# Reading a helical minibinder against a DUF86 domain protein

The target is a DUF86 domain-containing protein from Neisseriaceae.

Target sequence: MKIDRRQDYLSHIRKAAQNAIDFNQGLLLSDFLADERTQQATVMSLLIVGEAAAKLVNDYPEFTEANAHIPWHSMRGMRNRIAHGYFDIDWTVVWQTVQTALPDLLDKLVDVRGLK

Starting binder, 75 residues: MSRAERRRRAAERDGEAPLSEYDRKKAALFAFIGVKNEEEADEVLLDEGYSKREREIAIRKYREVLAEKERAERQ

The predicted pose of the binder on its target:
């Protein structure tokens, strides 16, 4: 019997999103912009989020279409742009993503449908 | 759904009220990672199905983020 990987991929998204938030807890933007180690850890977490989203879109399109309130394609596109344009990354955009988009993503992941 | 289909749906939605401004502005931040400028940000948002009104709102957020970067660099 084929194992359903949806819960696994969702777990990776939740964990990586939470990690990125935690890595940046208590930092100001100026702290983040000066902290290459935290920048790299944060970007790695975003790559994991985007890769897991890409897997869900590719392997479970009916599930992602049923949960269109979650920005699956944006997260996949993000992963691709990080992989192909790392040196063009604007770290202030990354910071804002961690501060607002990731908490919003975690809230939306509470409402996923179709997992039975 | 293909890129072409998402862009077509964005055009179809151009006459509609935007989805929650707050939700679209936050989600747009994913689209801004790895873009080089405002024009590229707009193209990525279009590829992801944002209507013209939604892109205008999101690009305003993009400009706010760049302004914040400029202030932080002067500190």
């Amino acid at each position: 019997m084929k194992i359903d990987r949806r819960q696994d991929y969702l777990s990776h998204i939740r964990k990586a999103a939470q990690n990125a938030i935690d890595f940046n807890q208590g930092l100001l933007l100026s702290d983040f912009l000066a902290d290459e180690r935290t920048q790299q850890a944060t970007v790695m977490s975003l790559l994991i989020v985007g890769e897991a989203a890409a897997k869900l879109v590719n392997d479970y399109p009916e599930f992602t279409e049923a949960n269109a309130h979650i920005p699956w394609h944006s997260m996949r596109g993000m992963r691709n742009r990080i992989a192909h344009g790392y040196f063009d990354i604007d770290w202030t955009v990354v910071w804002q993503t961690v501060q607002t988009a990731l908490p919003d993503l975690l809230d939306k992941l509470v409402d996923v449908r179709g997992l039975k | 759904m293909s890129r072409a289909e998402r862009r077509r749906r964005a055009a179809e939605r151009d006459g509609e009220a935007p989805l929650s401004e707050y939700d679209r502005k936050k989600a747009a931040l994913f689209a801004f990672i790895g873009v080089k400028n405002e024009e590229e940000a707009d193209e990525v948002l279009l590829d992801e199905g944002y209507s013209k009104r939604e892109r205008e709102i999101a690009i305003r957020k993009y400009r706010e983020v760049l302004a914040e970067k400029e202030r932080a660099e002067r500190q």

All structures here are computed models, and whether each change helps or hurts binding is likewise a computed prediction, not a measurement.

## The second helix and the loop that follows

The starting design is the first reference. Phe30, in the binder's second helix, contacts the target's Pro71, Ser74, Met75, Met78, Thr97, Ala101, Leu102 and Leu105, and its backbone hydrogen-bonds to target Arg81. What does Phe30Val do?

The mutation is computed to be strongly unfavorable, and the reference stands. The model no longer places the binder confidently, so Val30 has no contacts to report. Valine is hydrophobic too, but it is smaller and not aromatic, and probably cannot cover so many target residues.

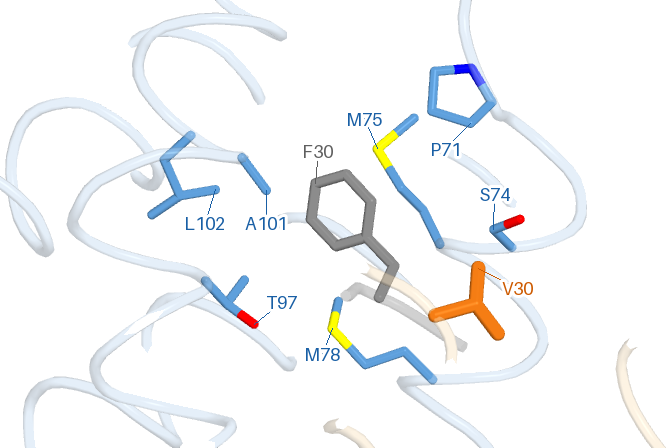
Phe30Val laid onto the reference's pose, with the old side chain gray, the new one orange and target residues, including Pro71, Met75, Met78 and Leu102, blue. Throughout, dashed lines are the polar contacts of just the one model drawn; only those that persist from model to model count as bonds in the text.

Gly34 lies in the loop after helix 2, just brushing target Arg81. How does the interface respond to Gly34Asp?

It deteriorates badly in the model, and the reference is kept. No reliable pose remains. Aspartate's charge is opposite to that of Arg81, yet this brings no predicted gain; perhaps the loop simply has no room for a side chain here.

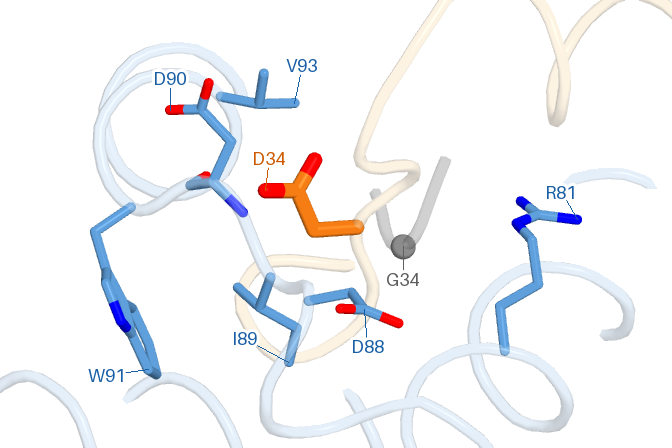
Gly34Asp laid onto the reference's pose, near target Arg81, Asp88, Ile89 and Asp90.

Back in helix 2, Ala27 rests against target Pro71. Is Ala27Ser an improvement?

The mutated design is expected to be a stronger binder and becomes the new reference. Ser27 still touches Pro71, and no other contact is seen to change. The contacts therefore do not explain the gain.

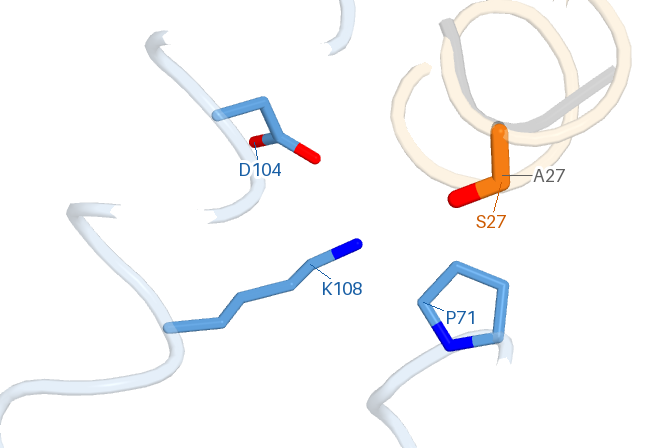
Ala27Ser beside target Pro71, Asp104 and Lys108.

With Ser27 in place, Phe30 keeps its contacts from Pro71 to Leu102, though not the one with Leu105, and its backbone bond to Arg81. Would Phe30Leu, a larger replacement than valine, be tolerated?

It is predicted to be far weaker, so the reference is unchanged. Again the binding pose is lost. Since leucine is hydrophobic, greasiness alone seems insufficient; the size and aromatic character of phenylalanine probably matter.

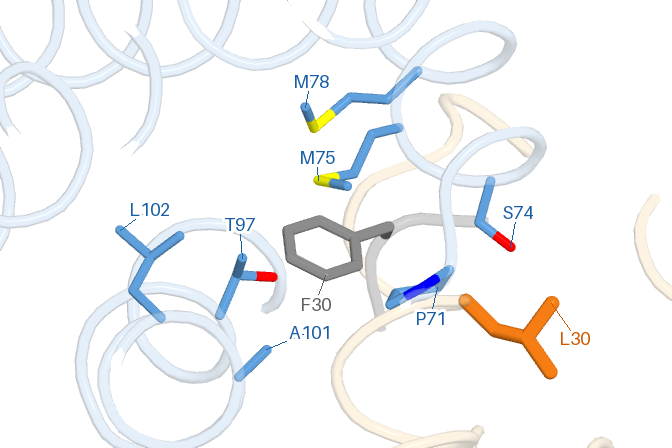
Phe30Leu laid onto the reference's pose, among target Pro71, Ser74, Met75, Met78, Thr97, Ala101 and Leu102.

Two mutations in helix 2 now come together: Lys26Gln and Phe30Glu. Lys26 contacts target Asp104, while Phe30 has the broad contacts already described. What is the combined effect?

The modelled interface deteriorates severely, and the reference remains. Neither new residue has a dependable position. A charged glutamate among largely hydrophobic neighbors is a likely cause, though the pair does not show what Lys26Gln contributes.

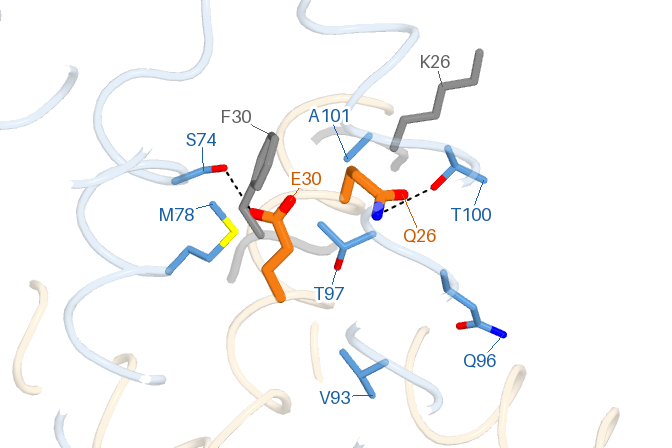
Lys26Gln and Phe30Glu near target Met78, Val93, Thr97, Thr100 and Ala101.

Phe32, near the end of helix 2, touches target Val93, and Lys36, in the following loop, lies against target Asp88. How does the design fare with Phe32Tyr and Lys36Leu?

This pair is computed to be highly unfavorable and is not carried forward. The complex has no confident arrangement. Leucine gives up a positive charge beside an acidic residue, which may hurt, but the two effects cannot be separated.

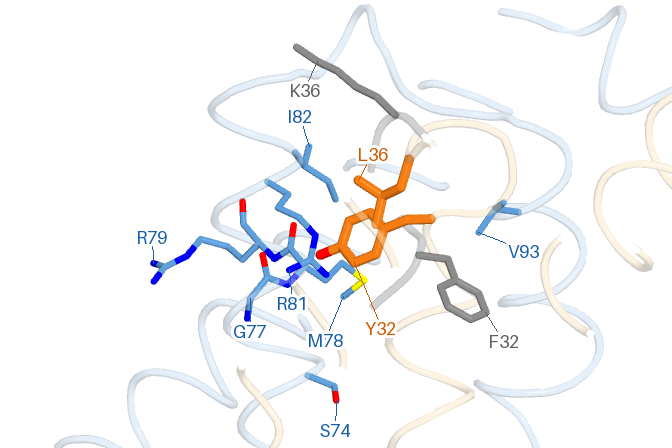
Phe32Tyr and Lys36Leu laid onto the reference's pose, near target Met78, Arg81, Ile82 and Val93.

## The outer helices and the loops between

Tyr50, in the loop between helices 3 and 4, grazes target Ser74; Glu68, in helix 4, contacts target Leu29. Can the binder accept Tyr50Thr with Glu68Leu?

The design is expected to be a much weaker binder, leaving the reference as it was. Its pose is no longer trustworthy. Threonine is smaller than tyrosine and leucine lacks glutamate's charge, but nothing here tells which change does the damage.

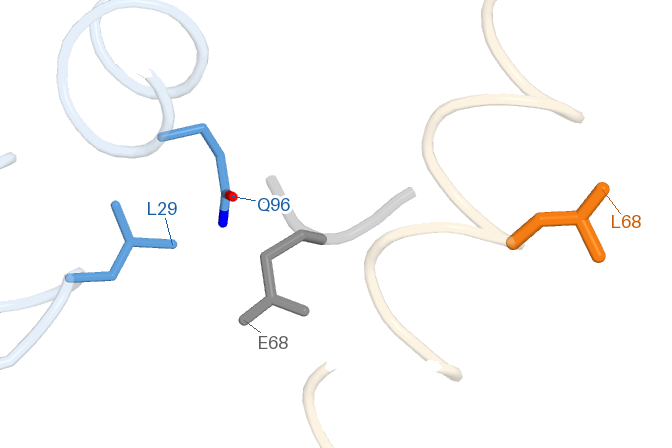
Glu68Leu laid onto the reference's pose, beside target Leu29 and Gln96.

Val35, in the loop after helix 2, lightly touches target Arg81 and Asp88. What follows from trimming it with Val35Ala?

A large predicted loss follows, and the reference holds. This time a pose survives: Ala35 keeps only a faint touch on Asp88. Elsewhere, Lys26 gains a salt bridge with target Asp104, while Arg6 loses target His73. Alanine's smaller size may matter, but these modest shifts do not fully account for so large a drop.

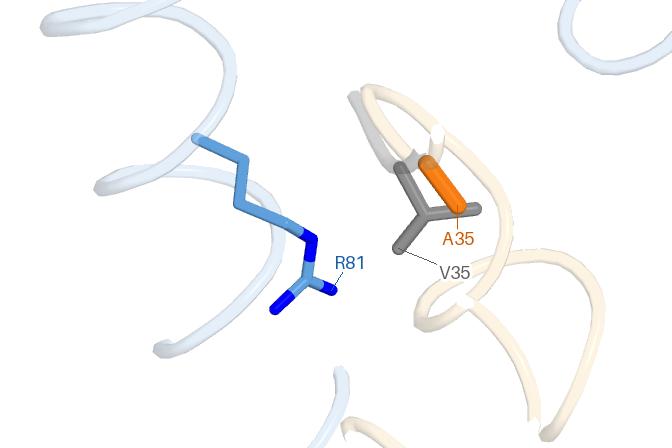
Val35Ala beside target Arg81.

Met1, at the binder's start, barely reaches target Glu65. Does Met1Lys, which places a positive charge near that acid, alter the result of Phe30Leu when the two are combined?

No: the modelled interface still deteriorates sharply, and the reference stays. The pose is lost, just as with Phe30Leu alone. Any attraction between Lys1 and Glu65 is evidently not enough to make up for losing Phe30.

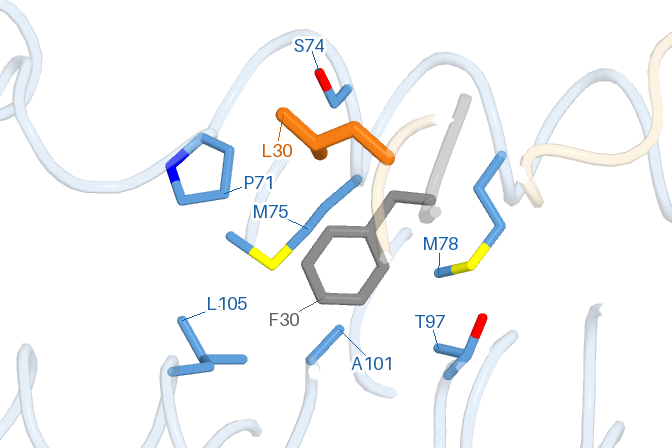
Phe30Leu laid onto the reference's pose, near target Pro71, Met75, Met78, Ala101 and Leu105.

## Where helices two and four meet the target

Lys26 contacts target Asp104; Val65, in helix 4, contacts target Thr92, Val93 and Gln96. What happens with Lys26Ile and Val65Ile?

The pair is computed to be favorable, and both mutations enter the new reference. Ile26 now reaches Thr100 and Ala101 as well as Asp104, and Ile65 keeps all of valine's contacts. A salt bridge between binder Glu48 and target Arg81 disappears. Added hydrophobic bulk plausibly outweighs that loss, but the credit is shared.

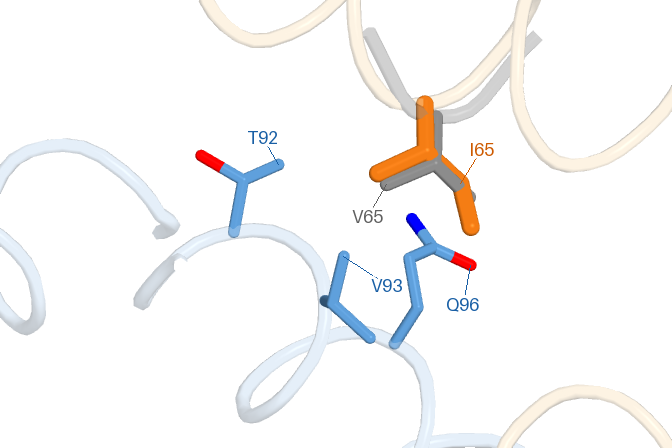
Val65Ile against target Thr92, Val93 and Gln96.

Ile33, in the loop after helix 2, contacts target Met78, Ile82 and Thr97, and its backbone hydrogen-bonds to Arg81. Can Ile33His take its place?

The mutated design is expected to bind far more weakly, so Ile33 stays in the reference. No confident pose survives. Histidine is more polar than isoleucine, a probable mismatch with Met78 and Ile82.

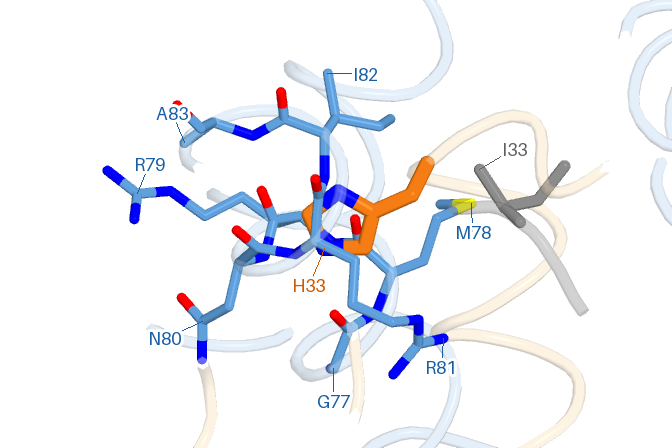
Ile33His laid onto the reference's pose, near target Met78, Arg81, Ile82 and Ala83.

Tyr22, early in helix 2, only just touches target Asp104. Does Tyr22His matter?

Hardly: the prediction is essentially unchanged, and the reference keeps its tyrosine. His22 has no steady contact with the target. With so little touching before or after, the position probably lies at the margin of the interface.

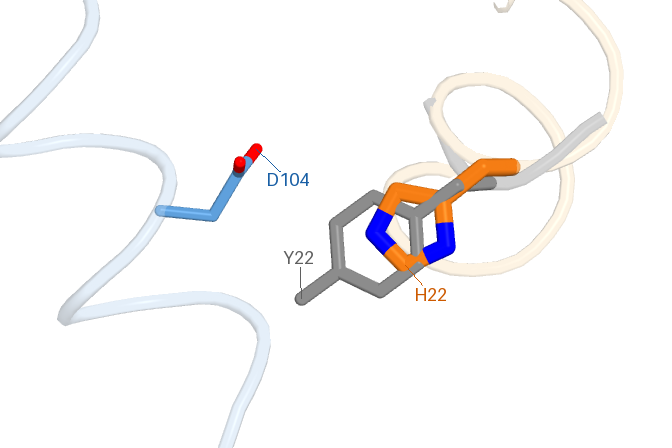
Tyr22His near target Asp104.

Ala31, in helix 2, hydrogen-bonds to target Arg81 through its backbone, and Lys36 again lies against Asp88. What is the outcome of Ala31Glu with Lys36Leu?

The modelled interface deteriorates greatly, and neither mutation is kept. The binder loses its defined placement. Removing the lysine's charge beside Asp88 may again contribute, but Ala31Glu could be just as responsible.

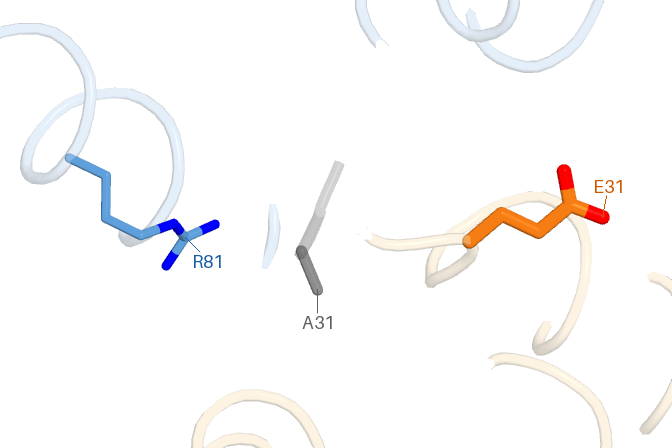
Ala31Glu laid onto the reference's pose, beside target Arg81.

Tyr50 still skims Ser74, while Glu68 contacts Leu29 and now hydrogen-bonds to target Gln96. How do Tyr50Phe and Glu68Arg perform together?

They are computed to be very unfavorable, and the reference is retained. The pose dissolves once more. Arginine reverses the charge at position 68, which may disturb the contacts there, yet the change at Tyr50 cannot be cleared of blame.

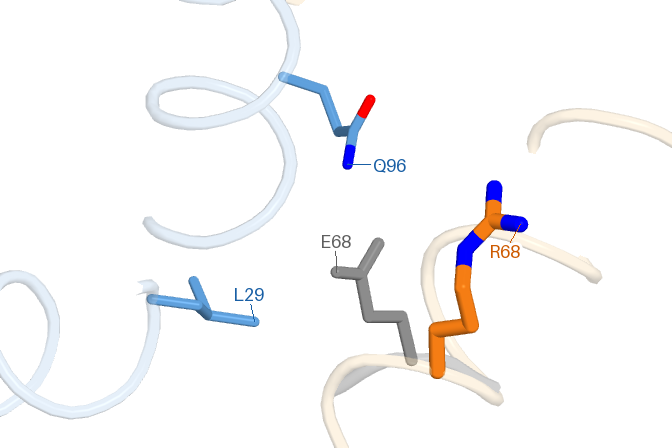
Glu68Arg laid onto the reference's pose, near target Leu29 and Gln96.

Glu48, in helix 3, contacts and hydrogen-bonds to target Ser74. Ile65 contacts Thr92, Val93 and Gln96. Do Glu48Lys and Ile65Phe suit these places?

The result is expected to be a far weaker binder, and the reference does not change. Neither side chain can be placed with confidence. Lysine reverses the charge at position 48 and phenylalanine may be too large at 65; either could be at fault.

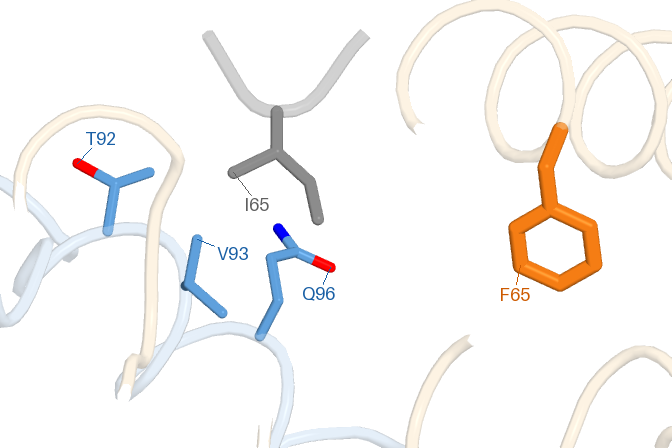
Ile65Phe laid onto the reference's pose, near target Thr92, Val93 and Gln96.

Lys61, in helix 4, brushes Gln96, and Glu68 contacts Leu29 and hydrogen-bonds to Gln96. What do Lys61His and Glu68Leu bring?

The modelled interface improves, and both mutations join the reference. His61 still brushes Gln96; Leu68 lightly meets Leu29, Thr92 and Gln96. Phe32 loses Val93, and Lys69 loses its salt bridge with target Asp90. Leucine may suit Leu29 better than a charged residue does, but the contacts as a whole do not clearly explain the gain.

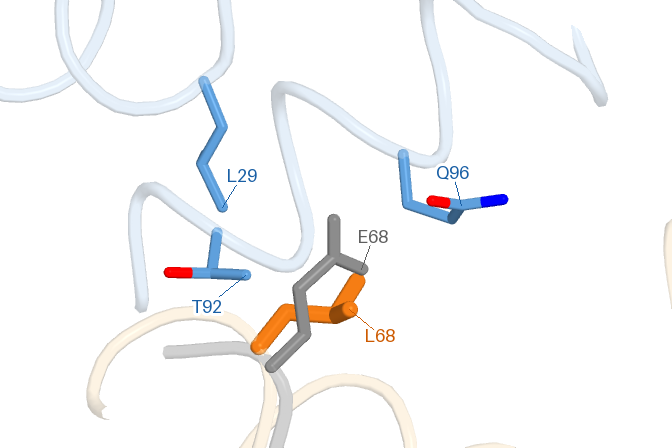
Glu68Leu near target Leu29, Thr92 and Gln96.

Leu19, in the loop before helix 2, has no steady target contact, while Leu29, within that helix, touches Gln96, Thr97 and Ala101. Is there a benefit in Leu19Met with Leu29Phe?

The pair is predicted to be weaker, so the reference is preserved. Phe29 adds Thr100 to leucine's contacts, but Ile26 gives up that same residue; Met19 faintly touches target Ala68 and His69. The larger aromatic ring may crowd Ile26, though Leu19Met is not ruled out as a cause.

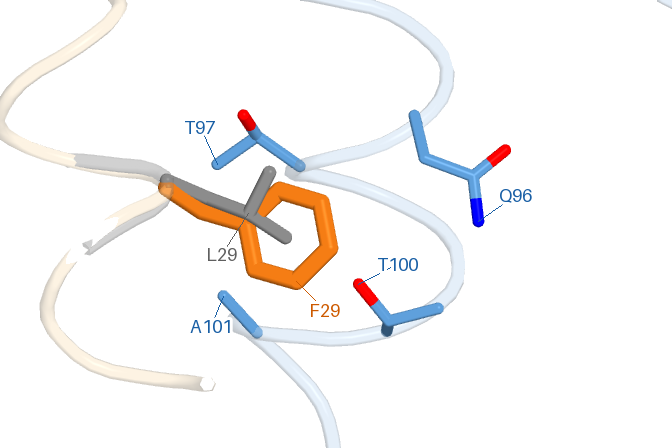
Leu29Phe against target Gln96, Thr97, Thr100 and Ala101.

Ile26 contacts Thr100, Ala101 and Asp104, while Gly34 lightly touches Arg81, Gly85, Asp88 and Ile89. How does the interface take Ile26Gly together with Gly34Lys?

Very poorly, by the model's account: the change is strongly unfavorable and the reference remains. No firm pose is left. Glycine removes a hydrophobic side chain, and lysine adds a long one where there was none; both may contribute.

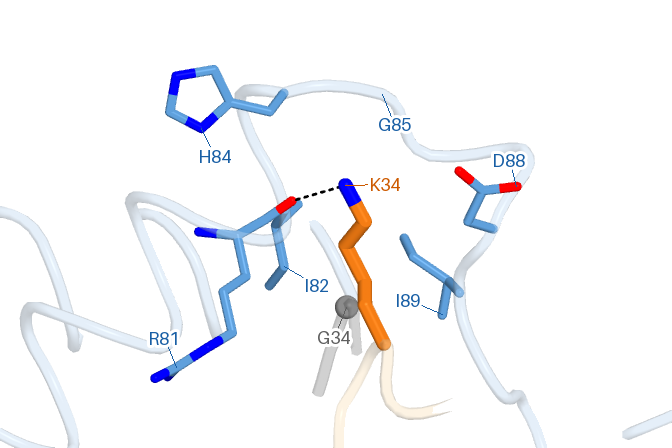
Gly34Lys near target Arg81, Ile82, Gly85, Asp88 and Ile89.

## The whole interface

The best design overall is the last reference, carrying Lys26Ile, Ala27Ser, Lys61His, Val65Ile and Glu68Leu. It is expected to be a far stronger binder than the starting design.

Final binder: MSRAERRRRAAERDGEAPLSEYDRKISALFAFIGVKNEEEADEVLLDEGYSKREREIAIRHYREILALKERAERQ

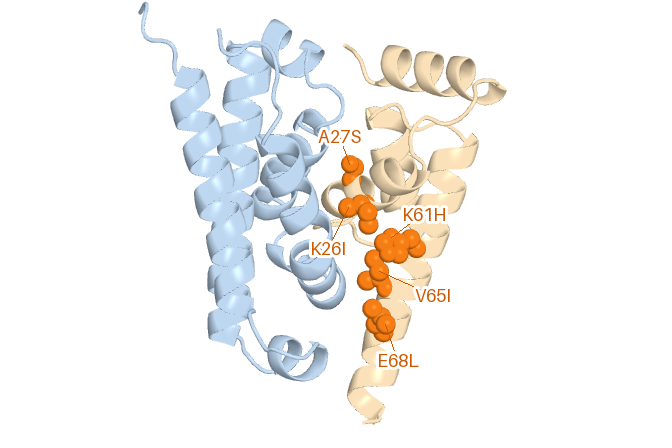
The whole final complex, with the target pale blue, the binder pale orange and the side chains that differ from the start as orange spheres.

## What this target wants from a binder

The predictions favor a hydrophobic center built on helix 2 and the loop after it. Phe30 is its clearest requirement: valine and leucine each fail alone, so a large aromatic side chain looks necessary facing Pro71, Met75, Met78 and Leu102. Ile33 should stay hydrophobic against Met78 and Ile82, and Val35 should not be trimmed to alanine.

Gly34 is best left as glycine. Aspartate alone is predicted to be very harmful, and lysine fares no better, though it was tested alongside Ile26Gly.

Around this center, the predictions favor isoleucine at 26 and 65, serine at 27 and leucine at 29. Only the serine is supported by a mutation tested alone. Leucine at 68 belongs to the best design, yet it also appears in a poor one with Tyr50Thr, so its value may depend on its partners. Both designs that alter Tyr50 fare badly, which makes keeping it prudent but not proven necessary.

Charge deserves care at the edges. Keeping Lys36 near Asp88 and Glu48 near Ser74 is the safer choice, although each was changed only in company. Position 22 appears free to vary, at least to histidine. Above all, the models advise against shrinking or charging position 30, making position 33 polar, or adding a side chain at 34.